The target is a nucleotidyltransferase domain-containing protein from an unclassified Nitrospira.

Target sequence: MKNSPWPTEETMMLDHGLSEHQLQVIKETLERFAPAVESVSVFGSRATGAYKSYSDIDLVLYGDLDEETIDRLWTCFQESNLPYKVDIAAYNLVKHPPLKEHIDRFAKPLFLK

Starting binder: SEERMRRTYEALLRQRGEPEARRLMRRYRFIMKYPGPSADSEEERHREAAAFLRAQGVRVPDD

Structure prediction before any mutation:
């Protein structure tokens, strides 16, 4: 079974700079909207490794998502105790080509199945 | 800047209300963060994101 939420055991470095607790908060928040949210990837600086200590968490969600679900998730993240701003894109709703290109090139699964 | 972002969101709220203001602001933010290849400066990114809002019929102050 290869379903660790972390890349590998040999990597104590967090590629995205998020703690195990912070990842659990994200996971639990997204699970409230299953099955609509099928998976999540991180993109932006936390996917490329260029993050700073204050960097946003840029999440792309996969599934048949609508704007209402994204609105609710955004509110849940704003009310959470995560110390970073969480920006959310639904892949099926992305219309801005530079964003789609970045996601396609750099997004990394946040959790392994 | 954070000030411009806040004023933009307040303008969206006045003109469109929630939830449309939040949806437009989310797209504005992503344009700012992931601009087209010709928009290298913060001012150019603001210009592109404001153009998006103006295309939606929103009145946005010039930067």
């Amino acid at each position: 079974m290869k379903n660790s939420p972390w890349p590998t055991e040999e990597t104590m470095m967090l590629d995205h700079g998020l703690s195990e607790h912070q990842l659990q908060v994200i996971k639990e928040t997204l699970e409230r909207f299953a099955p609509a949210v099928e998976s999540v990837s991180v993109f932006g600086s936390r996917a490329t490794g260029a993050y700073k200590s204050y960097s946003d968490i840029d999440l792309v969600l996969y599934g048949d998502l609508d704007e209402e679900t994204i609105d609710r998730l955004w509110t849940c993240f704003q009310e959470s105790n995560l110390p970073y701003k969480v920006d959310i894109a639904a892949y099926n709703l992305v219309k801005h080509p530079p964003l789609k290109e970045h996601i396609d090139r750099f997004a990394k699964p946040l959790f392994l199945k | 800047s954070e000030e411009r972002m806040r004023r933009t969101y307040e303008a969206l709220l006045r003109q469109r209300g929630e939830p449309e203001a939040r949806r437009l602001m989310r797209r504005y933010r992503f344009i700012m963060k992931y601009p087209g290849p010709s928009a290298d400066s913060e001012e150019e990114r603001h210009r592109e994101a404001a153009a998006f809002l103006r295309a939606q019929g929103v009145r946005v102050p010039d930067d």

Every structure and every effect on binding described here comes from computational prediction, and none has been measured.

## Candidate 1

We begin with R23Q/K33Y, which is predicted to destabilize the complex severely. Both positions lie on the binder's second helix. In the starting design, our baseline, R23 rests against the target's E67 and forms a salt bridge with D71, while K33 pairs with the target's acidic D56, D58 and D87. The candidate cannot be placed reliably, but removing positive charge from such acidic surroundings is a plausible cause.

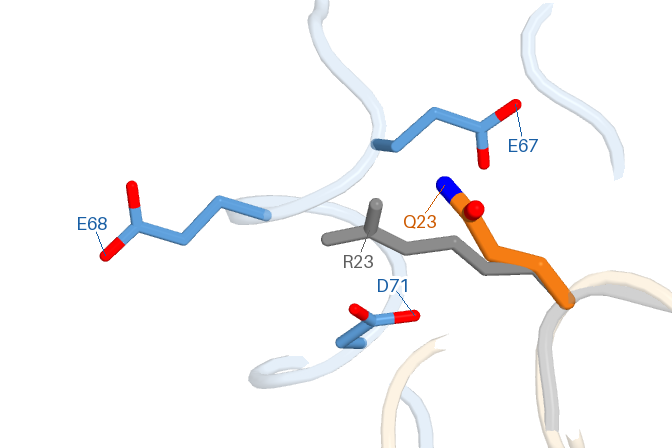
R23Q, laid onto the earlier design's pose near E67, E68 and D71, with the old side chain gray, the new one orange and target residues blue. Throughout, dashed lines are the polar contacts of just the one model drawn; the text follows the consensus of the predictions, so the two can differ.

## Candidate 2

R23K/R27E/K33M/E48K scores far below the baseline, again without a trustworthy binding pose. Position 23 stays positive, and the binder's R27 and E48 only graze the target's K95 and H96, respectively. Methionine at 33 has roughly lysine's reach but no charge to offer the aspartates. That makes it a suspect, though the other replacements may contribute.

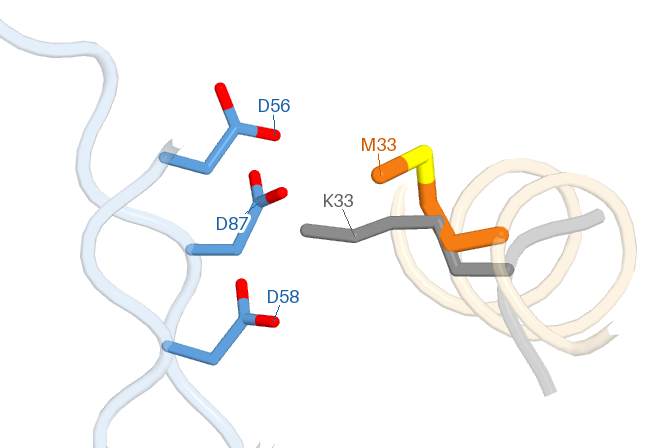
K33M, laid onto the earlier design's pose, with the target's D56, D58 and D87.

## Candidate 3

With E10R/F30W, the prediction is essentially unchanged, so the baseline stays. Position 10, on the first helix, makes no lasting target contact either way. F30, on the second, nestles among the target's F43, D87, I88, A89 and L99. Tryptophan keeps those neighbors and also reaches D58, so this largely hydrophobic pocket appears to accept a bigger ring without rewarding it.

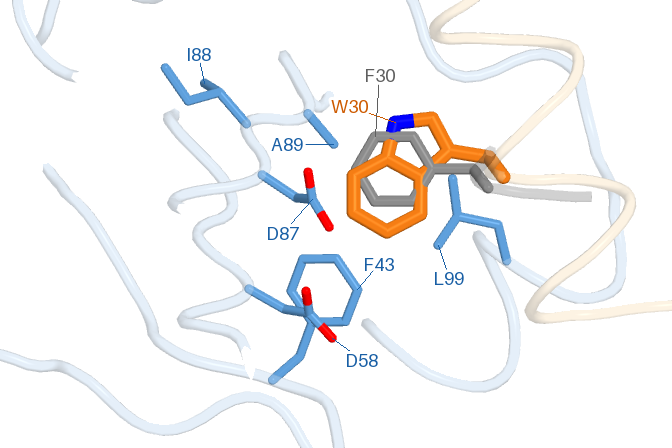
F30W among the target's F43, D58, D87, I88, A89 and L99.

## Candidate 4

Y34F/P35Q, in the loop after the second helix, scores below the baseline. Phenylalanine preserves the tyrosine's packing with the target's F43, G44, L99 and H102, and its backbone hydrogen bond to H96. Lacking a hydroxyl, it loses the hydrogen bond to D58. Position 35 brushes the target's H96 and P98 before and after, and the binder's R27 gains a salt bridge to E67. The missing hydroxyl probably matters, although losing proline may also loosen the loop.

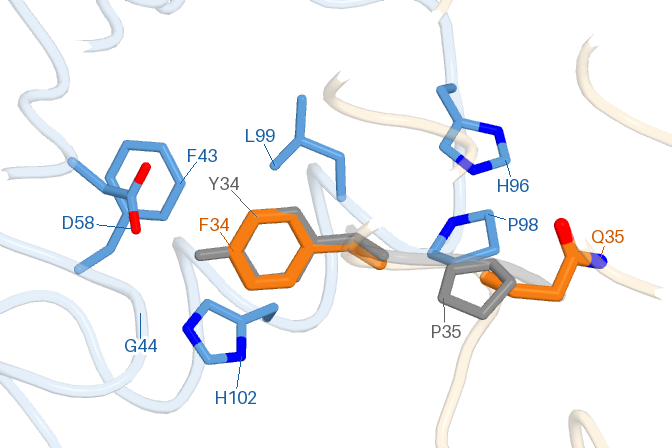
Y34F/P35Q with the target's F43, G44, D58, H96, P98, L99 and H102.

## Candidate 5

For R27Y/R29K/K33Y/P35S, the prediction is a much less stable complex. Y27 gains a hydrogen bond to the target's E67, K29 keeps the salt bridge to D87 while leaving K85, and S35 still skims P98. Y33, however, makes no steady contact where lysine engaged the aspartate cluster. The binder's R23 and R26 also lose packing against D71 and I70, respectively. Suspicion again falls on the lost charge at 33.

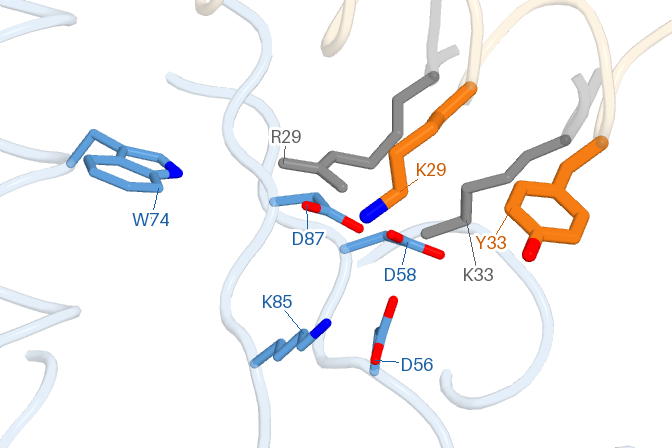
R29K/K33Y near the target's D56, D58, W74, K85 and D87.

## Candidate 6

D40E/E48M is predicted to stabilize the complex and becomes the baseline. Loop position 40 has no persistent contact with the target as either residue. On the third helix, methionine at 48 only grazes the target's H96, just as glutamate did. The contacts do not explain this gain.

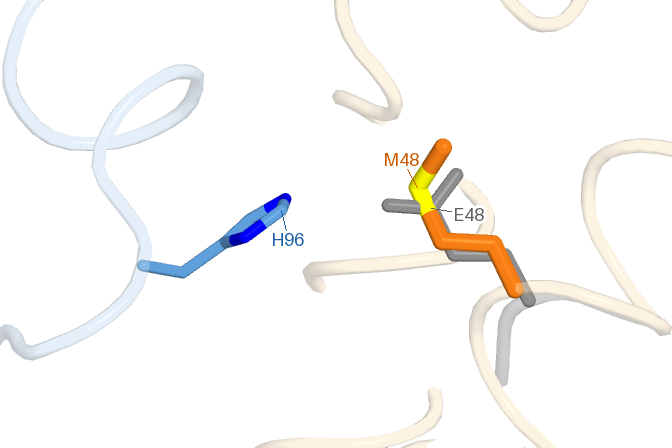
E48M beside the target's H96.

## Candidate 7

R22K/Y34T falls far below the new baseline, and its position on the target is uncertain. R22, on the second helix, lay against the target's W74, an interaction that suits arginine's flat, charged end. Threonine at 34 is too short to reproduce the tyrosine's packing and its reach to D58. Either loss could contribute.

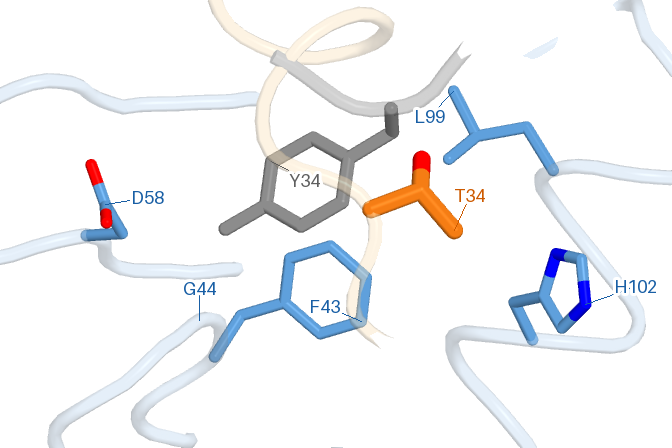
Y34T with the target's F43, G44, D58, L99 and H102.

## Candidate 8

P19Y/S38A scores above the baseline and is carried forward. Proline at 19, early in the second helix, had no steady target contact. Tyrosine lies against the target's E68 and D71 and hydrogen-bonds to the E68 backbone. Meanwhile, the binder's R22 takes over the D71 salt bridge from R23. Loop position 38 stays clear of the target, so the added tyrosine contacts are the likelier explanation, though the replacements are not tested separately.

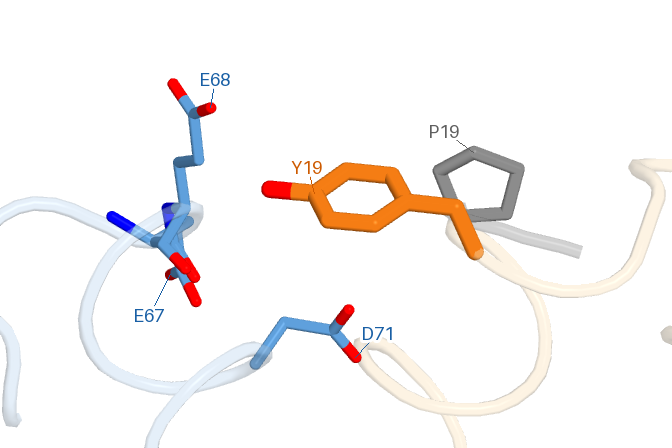
P19Y against the target's E67, E68 and D71.

## Candidate 9

I31V/E42I scores level with the baseline and is not kept. Valine at 31, on the second helix, leans on the target's H96 as isoleucine did, and position 42, on the third, remains out of contact. The binder's R27 gains a hydrogen bond to the target's L93 backbone, while R26 loses its salt bridge to E67. The smaller branched side chain seems sufficient at 31.

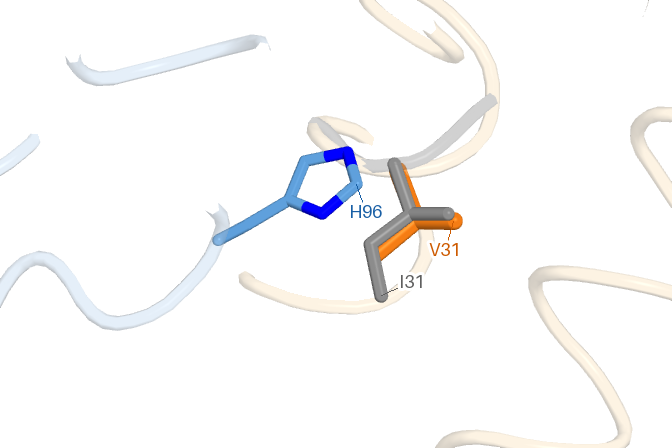
I31V next to the target's H96.

## Candidate 10

R22Q/F30A is predicted to destabilize the complex greatly. Glutamine at 22 keeps contact with the target's W74 and adds a hydrogen bond to it, but the D71 salt bridge passes back to the binder's R23. Alanine at 30 leaves the phenylalanine's pocket mostly empty, only brushing the target's H96 and L99. The binder's Y19 also loses its hold on E68. The vacated pocket is probably a major cost.

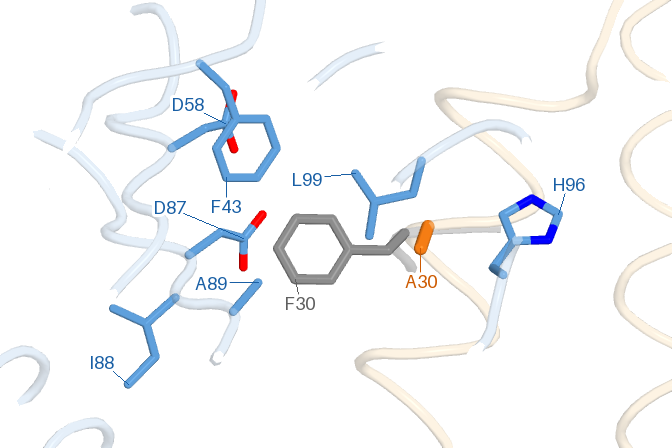
F30A with the target's F43, D58, D87, I88, A89, H96 and L99.

## Candidate 11

P35I/G36L scores well below the baseline, a large drop with no dependable pose. The original loop residues make only glancing contact with the target, P35 at H96 and P98, and G36 at P98. Those contacts hardly account for the result. Proline restricts a backbone and glycine permits unusual turns, so the pair may shape the loop that presents the binder's Y34.

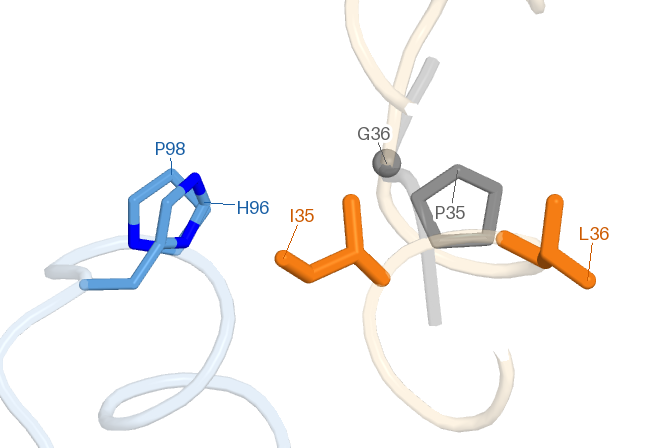
P35I/G36L near the target's H96 and P98.

## Candidate 12

A much less stable complex is predicted for A11L/F30W/Y34F/M48E. Position 11, on the first helix, stays off the interface, and position 48 returns to glutamate, still grazing the target's H96. W30 occupies the pocket but loses the target's I88, while F34 loses both G44 and the hydrogen bond to D58. Changing both rings may spoil their joint fit, and part of the gain from candidate 6 may also be undone.

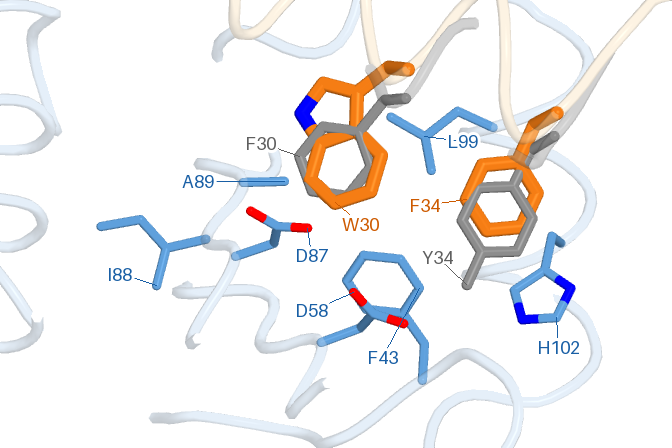
F30W/Y34F with the target's F43, D58, D87, I88, A89, L99 and H102.

## Candidate 13

T8L/R27A/I31V/E42I is predicted to stabilize the complex, and we adopt it as the baseline. Positions 8 and 42 make no steady target contact, A27 gives up arginine's slight contact with the target's K95, and V31 still rests on H96. Elsewhere, the binder's F52, on the third helix, settles against K95 and H96, and Y19 adds packing with E67, although R26 leaves I70.

Since I31V/E42I alone made no difference, T8L, R27A or both appear necessary for the gain. Perhaps trimming R27 removes a positive charge near the target's K95 and makes room for F52.

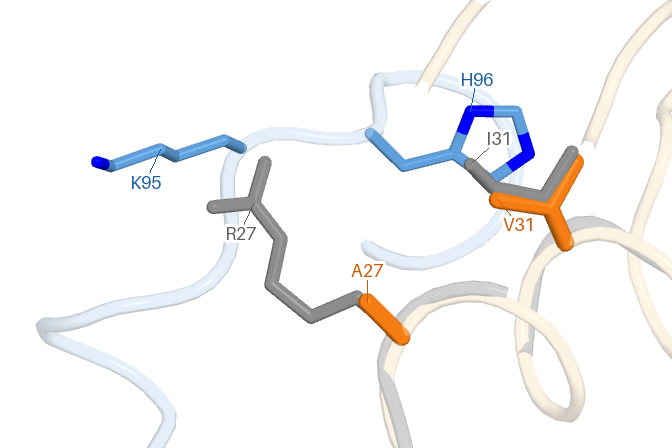
I31V/R27A beside the target's K95 and H96.

## Candidate 14

Y19W/F30V/K33S/F52R lands far below the baseline. W19 stays against the target's E67 and D71 but loses E68 and the backbone hydrogen bonds. V30 reaches only H96 and L99, S33 no longer engages the aspartates, and R52 trades packing on K95 and H96 for a hydrogen bond to H96. The binder's R29 also lets go of D87, and Y34 of D58 and G44. With so much disturbed, no single replacement can be blamed.

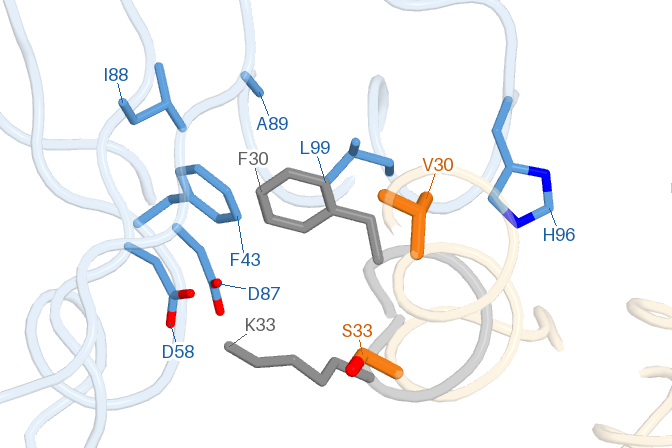
F30V/K33S with the target's F43, D58, D87, I88, A89, H96 and L99.

## Candidate 15

F30Y/V31I is predicted to destabilize the complex sharply. Y30 keeps the phenylalanine's neighbors and adds a hydrogen bond to the target's I88 backbone, while I31 still meets H96. Yet the binder's Y34 loses contact with G44, and F52 comes away from K95 and H96. The hydroxyl may shift the binder's seating, or isoleucine may crowd the newly placed F52. An extra hydrogen bond does not guarantee a better prediction.

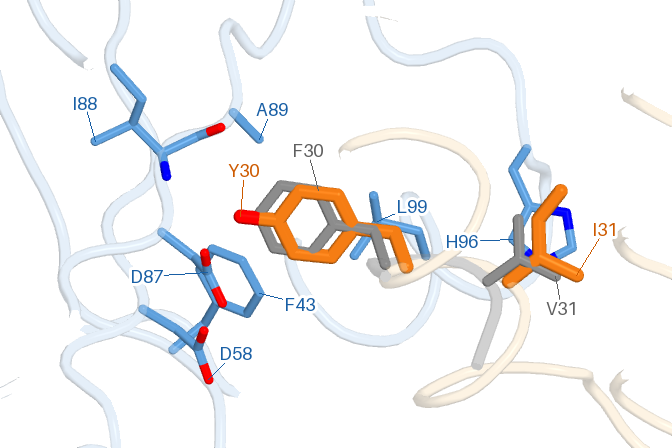
F30Y/V31I with the target's F43, D58, D87, I88, A89, H96 and L99.

## Candidate 16

R29Y/V31A/Y34R/P35R scores far below the baseline and yields no credible pose. It removes the charge that paired with the target's D87, shrinks the side chain resting on H96, and replaces both the Y34 ring and the proline beside it. Any of these could contribute.

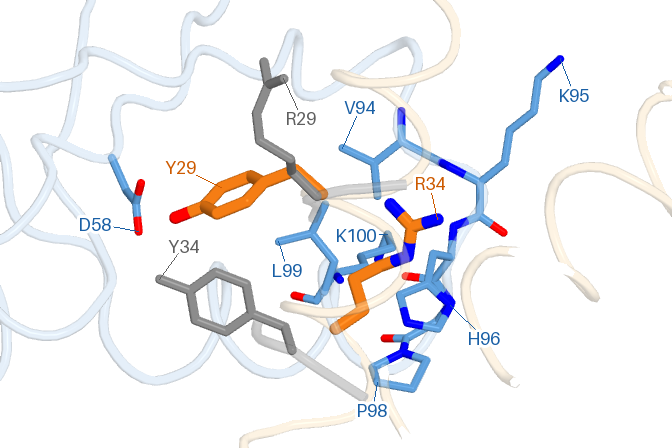
Y34R/R29Y, laid onto the earlier design's pose, with the target's D58, V94, K95, H96, P97, P98, L99 and K100.

## What the target wants

The best design is candidate 13, which carries T8L/P19Y/R27A/I31V/S38A/D40E/E42I/E48M. It scores far above the starting binder, and its interface is predicted with confidence.

Final binder: SEERMRRLYEALLRQRGEYEARRLMRAYRFVMKYPGPAAESIEERHRMAAAFLRAQGVRVPDD

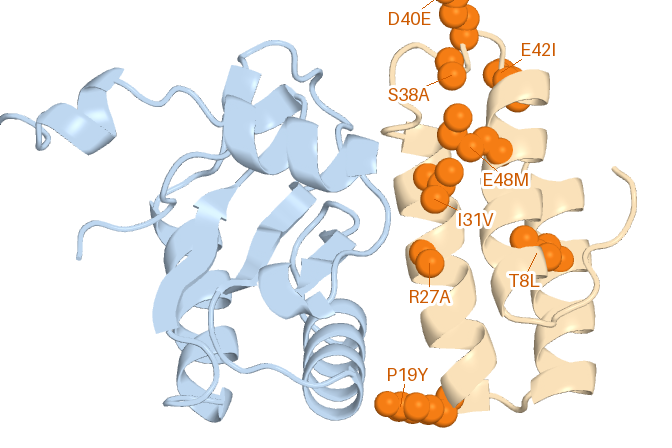
The whole final complex, with the target pale blue, the binder pale orange and side chains that differ from the start as orange spheres.

The predictions favor aromatic anchors flanked by positive charge. The binder's F30 fills the pocket around the target's F43, I88, A89 and L99. Y34 packs alongside it, with a hydroxyl for the target's D58. Lysine at 33 meets the target's D56, D58 and D87, supported by the binder's R29 at D87.

Further along the helix, the favored design has arginines at 22 and 26 for the target's D71 and W74, R23 against E67, and tyrosine at 19 for packing and backbone hydrogen bonds at E67 and E68. Around the target's K95 and H96, it has nonpolar side chains: V31 and F52, with a small alanine at 27.

The predictions argue against neutralizing position 33, shrinking the ring at 30 or adding a hydroxyl to it, and replacing Y34 or the P35 and G36 that follow. Because every candidate combines replacements, these preferences remain inferences, best supported where the same loss recurs in different combinations.